Binder edits against the DUF4376 domain-containing protein from Sporomusa

Target sequence: MVKYLAHYNADTGTIQGFYSSGLHRDIPSPTLEITAEQHADYFARGQNHRVIDGVWTYVEPEGPTLDERKNNLRAAINVERDRREQGGFVYAGKQFDSDATSVIRINAAVNTAVSAILAETEFAVNWTAADNTTVPLDAQGLLGLSAALAQHSNTQHVRARDLKEQLEEAETAEELVEVETLLEEWKAEA

Starting minibinder: SNEEKMKKARERNSRLTNMLVAYALIIQAFRKAGLITKEEVKEPVEEIQKKVDEILEMLSKNKKYSEELEEKLDELEELLEELKEKLEAV

Modelled complex:
Amino acid sequence: MVKYLAHYNADTGTIQGFYSSGLHRDIPSPTLEITAEQHADYFARGQNHRVIDGVWTYVEPEGPTLDERKNNLRAAINVERDRREQGGFVYAGKQFDSDATSVIRINAAVNTAVSAILAETEFAVNWTAADNTTVPLDAQGLLGLSAALAQHSNTQHVRARDLKEQLEEAETAEELVEVETLLEEWKAEA
Amino acid sequence: SNEEKMKKARERNSRLTNMLVAYALIIQAFRKAGLITKEEVKEPVEEIQKKVDEILEMLSKNKKYSEELEEKLDELEELLEELKEKLEAV
Repeated sequence: MVKYLAHYNADTGTIQGFYSSGLHRDIPSPTLEITAEQHADYFARGQNHRVIDGVWTYVEPEGPTLDERKNNLRAAINVERDRREQGGFVYAGKQFDSDATSVIRINAAVNTAVSAILAETEFAVNWTAADNTTVPLDAQGLLGLSAALAQHSNTQHVRARDLKEQLEEAETAEELVEVETLLEEWKAEA
Repeated sequence: SNEEKMKKARERNSRLTNMLVAYALIIQAFRKAGLITKEEVKEPVEEIQKKVDEILEMLSKNKKYSEELEEKLDELEELLEELKEKLEAV
């Protein structure tokens, strides 16, 4: 049977290295003799074993702190907000794109439409919907598209803000689970 | 991060462009009511529109957030505030 010497920190029990007396000259102290099976289990179970009172002991790893969970959730809420904000919006019964490039194009067209409105001249544009069909828009139609985009963005930011306010007030693991549940419900909405 | 700053810059530009839209609709209503002439706010609006176009070009062309972009957004906001004050005085 192959045997190992597990070198460990005398104060914490944490494993510092593994040695074999047949292969190594200068083996640091203290050590505990373990089986090859125990050695393999250390690596299979995340390297969480300790030597406690001379006994090879599996110690369950600590999970993230409450603050760490809050930080992760805050980031996840922002990711979902951004995904939905950039995921398109509905105007006049059609889906339109709301990615960064599309927003720039809408704003540029709006600037032109403003000029036409103030000059009292005709404005018309054929705008491509998300399904690649063409939607004819006059100046008021384009301003309506821009207003729908703004409303869409505001909706996502309000949802994220409300959820983050609940997140910041959470003081227990159970309260964090409530926020996680609400985020998963939001992700699942159409 | 640079991506977060650029996202916020795009959002700010969109909000300021929406203010321009709101003011353009007010200007149109004032002209129809005979409260202002075509020429009274022409130069301020054109200056705002030029700044919007400059910012949109920077947002489209440049991948890096810069102090120049922030300065142009600040200038656009000031121009919009000046236009707002003119319209409130009507």

All structures and binding effects were computed by a model, not measured.

1. The first candidate combined N13->Y, L20->V and K38->M. On binder helix 1, N13 grazed target N107 and L20 rested against target V114; on helix 2, K38 just reached target E120. Predicted affinity sank far below that of the parent, the starting design. Y13 and M38 settled against target N107 and L118, but V20 hardly reached target V114. The shorter side chain may have left that hydrophobic spot poorly covered.

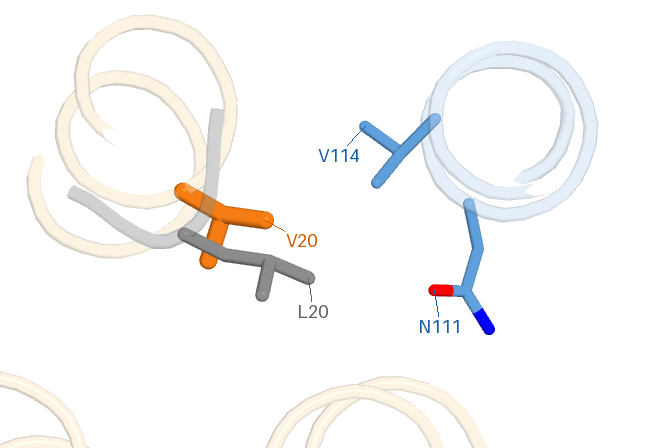
L20->V beside target N111 and V114, with the old side chain gray, the new one orange and target residues blue. These views use one predicted model apiece and draw its polar contacts as dashes; only those that persist from model to model count as bonds in the text.

2. Next came L25->M, K38->H and Q49->S. L25 and K38 lightly touched target L143 and E120, while Q49 on helix 2 hydrogen-bonded to target N111 and S115. The edits were predicted to disfavor complex formation. The pose shifted, and neither M25 nor H38 held a steady contact. S49 still bonded to target N111 but lost the packing there and the bond to S115, probably because serine is too small.

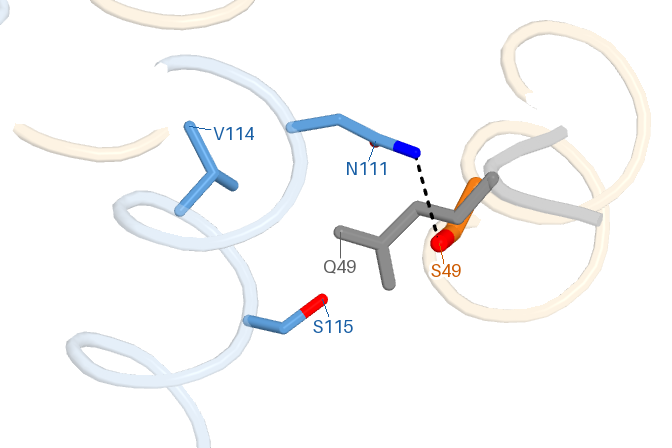
Q49->S with target N111, V114 and S115.

3. This candidate carried N18->Q, Q28->M, K38->M and D53->G. N18 had skimmed target S146 and A150, Q28 target I117, and K38 target E120, while D53 hydrogen-bonded to target N111. The model classed it as affinity-enhancing, and it became the parent. Q18 hydrogen-bonded to target S146, including its backbone, and lay against A150. Both methionines met target I117, with M38 also covering target L118 and E120. Longer reach and added hydrophobic contact plausibly outweighed the lost D53 bond.

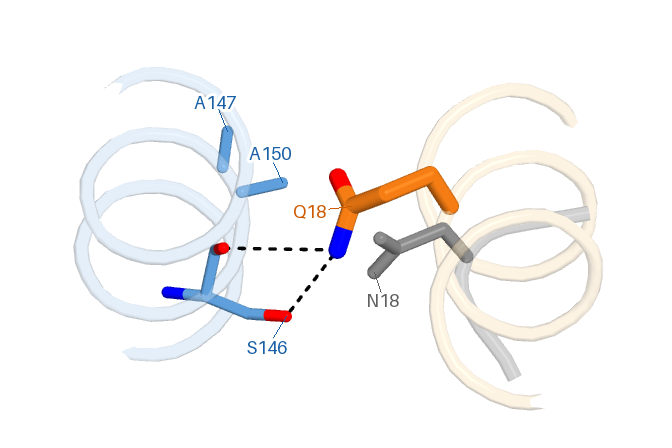
N18->Q with target S146, A147 and A150.

4. R31->L, V41->F and Q49->E were tried together. R31 had formed a salt bridge with target E120, V41 brushed target L118, and Q49 engaged target N111, V114 and S115. With these edits, the modelled binder appeared to bind far less tightly. L31 and F41 found target I117 and L118, but the salt bridge vanished and M38 left target I117 and E120. E49, lacking glutamine's amide donor, lost the bond to the backbone of target N111. Any of these losses could have contributed.

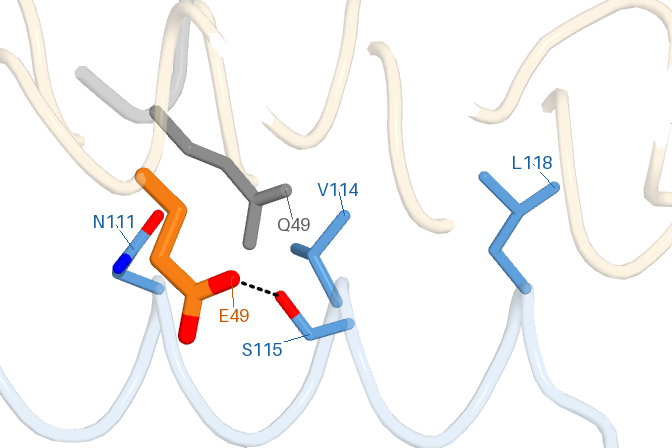
Q49->E with target N111, V114, S115 and L118.

5. The edits were L20->F, A24->R, M28->E and L56->M. L20 and M28 had leaned on target V114 and I117, A24 sat at the edge of both, and L56 lay against target N107 and A108. Predicted affinity fell far below the parent's. The model could not place the binder reliably, so no new contacts could be read. Added bulk and charge facing a hydrophobic surface was a possible cause.

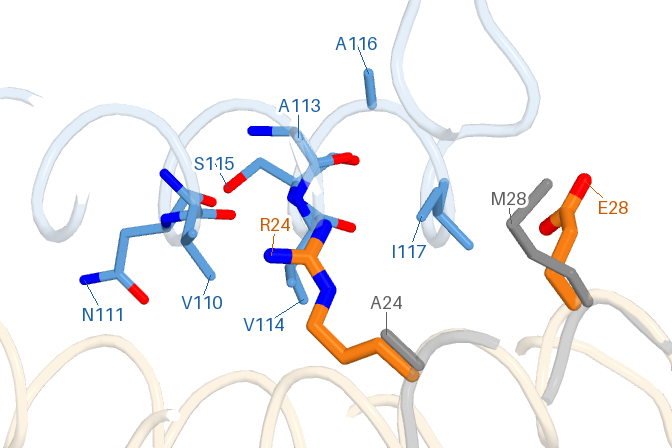
M28->E and A24->R laid onto the parent's pose, near target V110, V114 and I117.

6. This candidate combined K7->E, N13->I, M28->K and V52->A. K7 had paired with target D82, N13 grazed target N107, M28 met target I117, and V52 met target N111. The set was predicted to strongly disfavor complex formation. The binder adopted a different pose, with I13 against target N107 and A108, A52 against target N111 and T112, and E7 and K28 disengaged. Glutamate near an acidic patch and lysine near a hydrophobic one may have undermined the original arrangement.

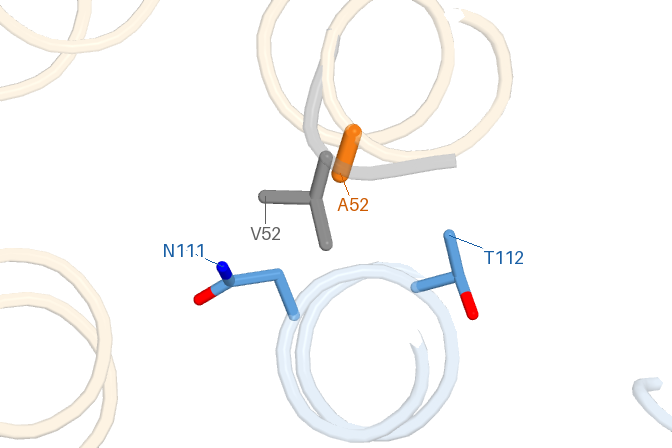
V52->A with target N111 and T112, the parent laid onto the candidate's pose.

7. Next were K7->Y, M28->W, E46->F and Q49->S. K7 had bridged to target D82, M28 covered target I117, E46 brushed target L118, and Q49 spanned target N111, V114 and S115. The prediction marked the candidate as strongly affinity-lowering. Y7 hydrogen-bonded to target D82 and E85 and W28 kept target I117, but F46 had no steady partner. S49 lost target V114 and S115, and M38 lost target I117 and E120, suggesting a poorer fit along helix 2.

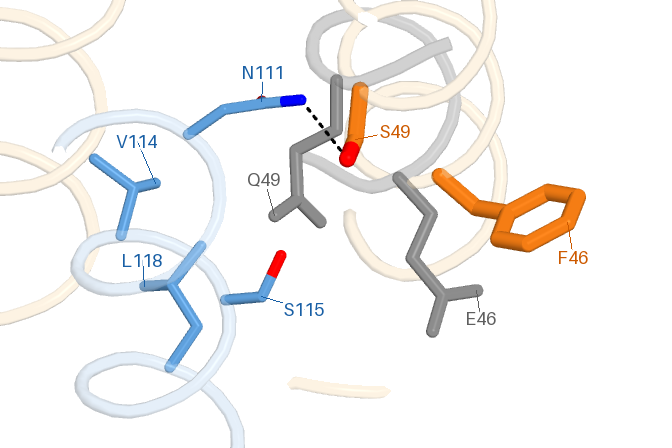
Q49->S and E46->F with target N111, V114, S115 and L118.

8. T17->A, Q18->Y, V52->L and G53->T came together. T17 had skimmed target N107 and S146, Q18 bonded to target S146, and V52 and, faintly, G53 touched target N111. With these edits, the binder was expected to bind less tightly. A17 met target N107 and T53 bonded to target N111, but L52 made only marginal contact. Y18 lay over target A147 and A150 without bonding to S146, perhaps a poor exchange.

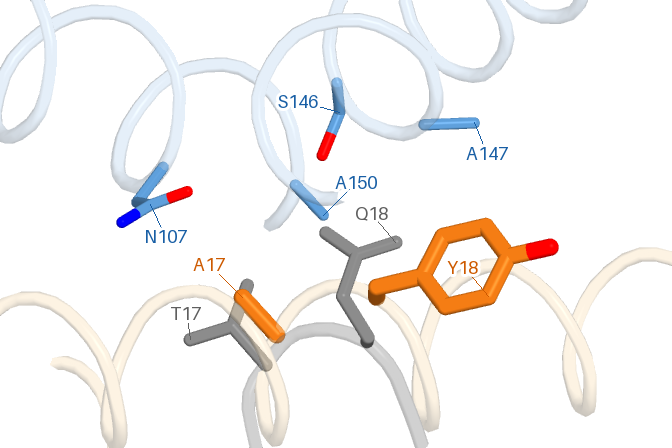
Q18->Y and T17->A with target N107, S146, A147 and A150.

9. This candidate carried E11->R, Q18->D, M28->Q and M38->K. E11 had just reached target H157, Q18 bonded to target S146, and both methionines met target I117. Predicted affinity stayed about level with the parent's, and the parent was kept. R11 formed salt bridges with target D82 and E85 and bonded to H157, though it sat near the like-charged target R81. Q28 retained target I117, while D18 and K38 made only faint contacts. Gains at position 11 may have offset losses elsewhere.

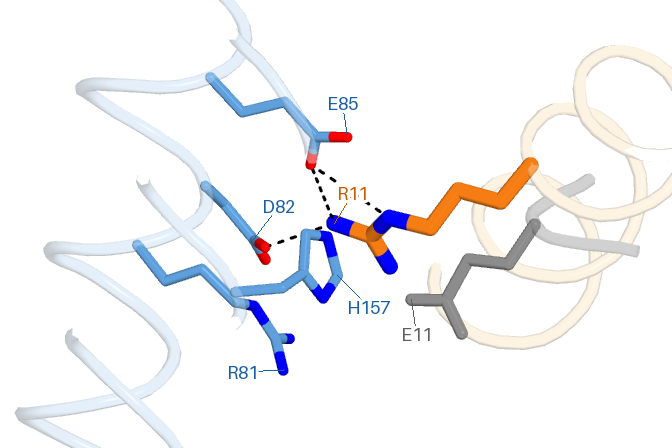
E11->R with target R81, D82, E85 and H157.

10. The edits were N13->S, A24->I, Q49->V and D74->N. N13 had grazed target N107, A24 bordered target V114, I117 and L143, and Q49 bonded to target N111 and S115; D74 on helix 3 had no steady contact. Computed complex formation was essentially unaffected, so the parent stayed. S13 and N74 had no stable partners, while I24 fitted against target V114 and I117. V49 kept its backbone bond to target N111 and contact with V114, suggesting that glutamine's side-chain bonds were replaceable.

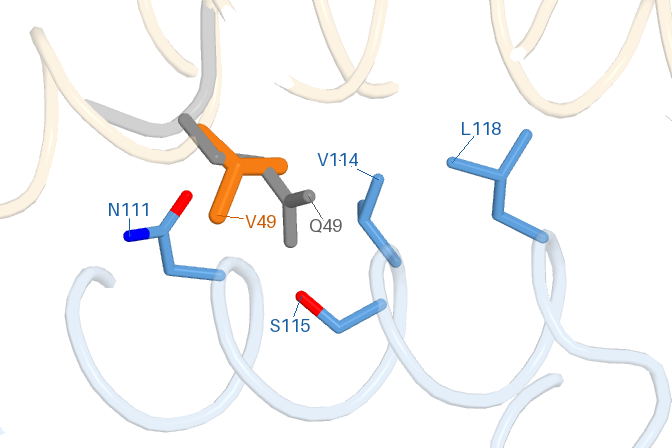
Q49->V with target N111, V114, S115 and L118.

11. Q49->V was then combined with V52->N and S60->A, all on helix 2. Q49 had bonded to target N111 and S115, V52 rested against target N111, and S60 skimmed target I104. The model classed this candidate as affinity-enhancing, and it became the parent. V49 behaved as before and A60 remained peripheral, while N52 added a hydrogen bond to target N111. Binder N13 and S14 gained bonds to target N107, and K42 met target L118. This polar network plausibly helped, although no edit was tested alone.

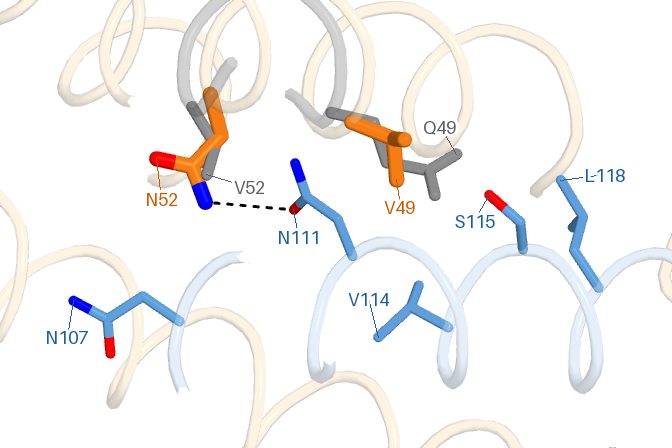
Q49->V and V52->N with target N107, N111, V114 and S115.

12. Next came N13->S, L25->I and M38->K. N13 had bonded to target N107, L25 leaned on target L143, and M38 covered target I117, L118 and E120. The edits were predicted to disfavor complex formation. S13 lost its partner, I25 scarcely reached target L143, and K38 retained only target L118. Each site gave up contact, so the cost may have been shared.

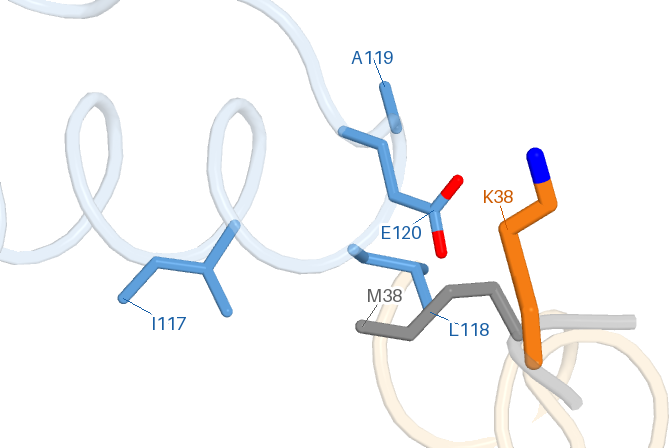
M38->K with target I117, L118, A119 and E120.

13. This candidate combined V45->M, L56->E and A60->M on helix 2. V45 had met target L118, L56 lay across target I104, N107 and A108, and A60 skimmed target I104. The prediction marked it as affinity-lowering. M45 kept target L118, and M60 made no lasting contact. E56 bonded to target N111 but left I104 and A108, nonpolar residues that a carboxylate probably suited poorly. Binder K7 also lost its salt bridge.

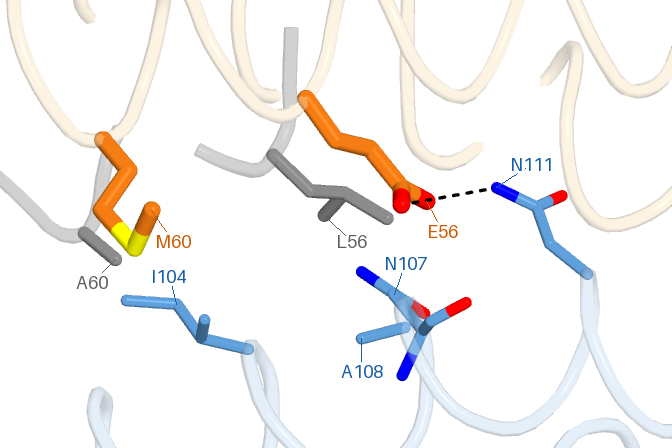
L56->E and A60->M with target I104, N107, A108 and N111.

14. L20->N, N52->V and A60->D were tried together. L20 had covered target V114, N52 bonded to target N111, and A60 bordered target I104. With these edits, the modelled binder appeared to bind far less tightly. N20 only grazed target N111 and V114, V52 touched target N111 without bonding, and D60 had no steady partner. Losing both hydrophobic cover and polar bonding at the center, including the bond from N13 to target N107, was a likely reason.

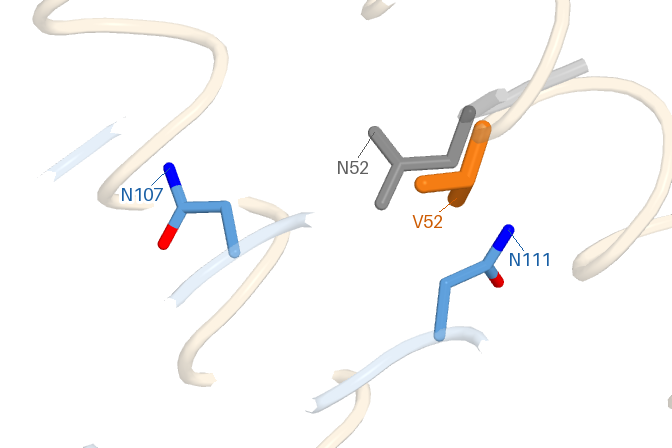
N52->V with target N107 and N111.

15. The edits were Q18->M, V49->N and N52->T. Q18 had bonded to target S146, V49 rested against target N111 and V114, and N52 bonded to target N111. Predicted affinity dropped far below the parent's. M18 lay against target A147 and A150, N49 bonded to target S115 and the N111 backbone, and T52 still bonded to target N111. However, bonding to target S146 disappeared, and binder N13, S14 and T17 lost interactions with target N107, which may have mattered more.

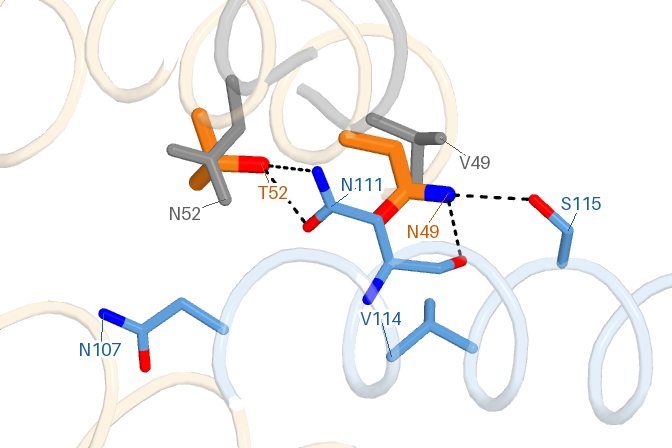
V49->N and N52->T with target N107, N111, V114 and S115.

16. This candidate carried S14->T, T17->S, Q18->R and M38->K. S14 had bonded to target N107, T17 met target N107 and V110, Q18 bonded to target S146, and M38 covered target I117, L118 and E120. The set was expected to disfavor complex formation. T14 kept its bond and added target V103, but S17, R18 and K38 retained only target N107, A150 and L118, respectively. That thinner coverage, with the loss of binder K7's salt bridge, probably outweighed the gain.

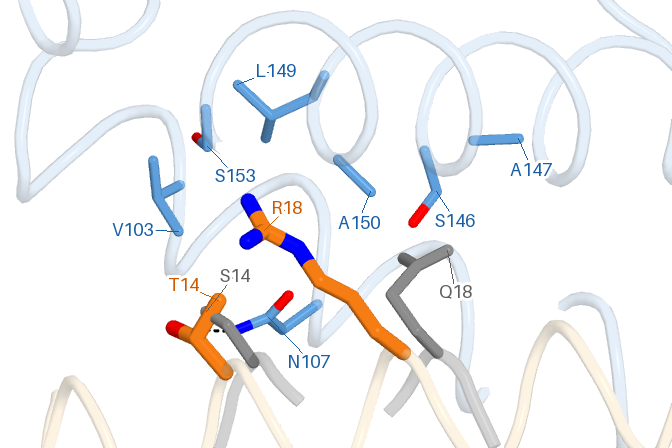
Q18->R and S14->T with target V103, N107, S146 and A150.

17. R10->N, L20->K, K42->F and V45->L came together. R10 had brushed target A100 and I104, L20 covered target V114, and K42 and V45 met target L118. The model classed the candidate as strongly affinity-lowering. N10 stayed marginal, F42 and L45 kept target L118, L45 added target V114, and K20 bonded to target N111 while still touching V114. These contacts did not readily explain the drop. Burying lysine's charge may have been costly, and binder N13 and M38 lost interactions with target N107 and E120.

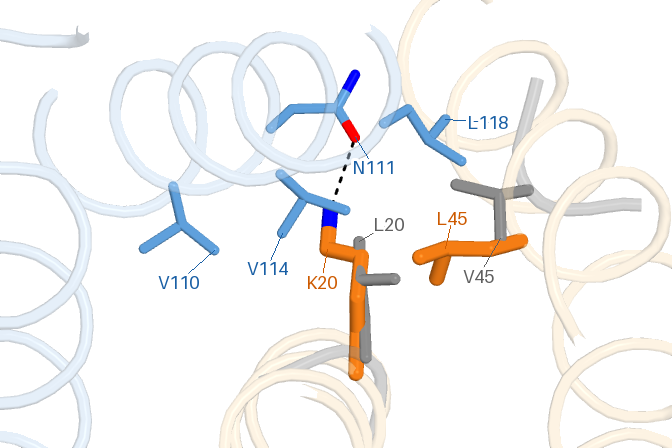
L20->K and V45->L with target V110, N111, V114 and L118.

Candidate 11 was the best overall and was predicted to bind far better than the start, with a confidently modelled interface. It carried N18->Q, Q28->M, K38->M and D53->G from candidate 3, plus Q49->V, V52->N and S60->A.

Final sequence: SNEEKMKKARERNSRLTQMLVAYALIIMAFRKAGLITMEEVKEPVEEIVKKNGEILEMLAKNKKYSEELEEKLDELEELLEELKEKLEAV

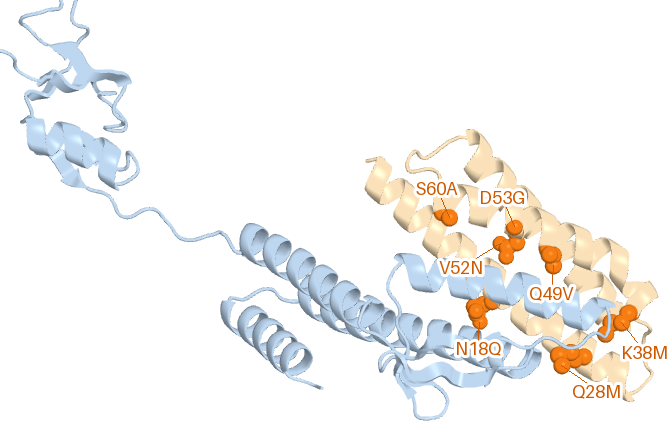
The whole final complex, with the target pale blue, the binder pale orange and side chains that differ from the start as orange spheres.

The predictions favored hydrophobic cover over target V110, V114, I117, L118 and L143, supplied by binder L20, V21, L25, M28, M38, V45 and V49, with L56 over target I104 and A108. Alongside it, they favored neutral hydrogen-bonding side chains: N13 and S14 for target N107, N52 for target N111, and Q18 for target S146. Positive charge suited the edges, where K7 paired with target D82 and R31 with target E120. Isoleucine at binder position 24 and arginine at 11 were tolerated in the combinations tried.

Because edits always came in groups, the warnings remained inferences. The most consistent was to keep binder L20, since every candidate replacing it was predicted to fare far worse. The predictions also leaned against serine, glutamate or asparagine at binder position 49, against replacing N52, and against charged side chains at 24, 28 and 56, which faced nonpolar parts of the target.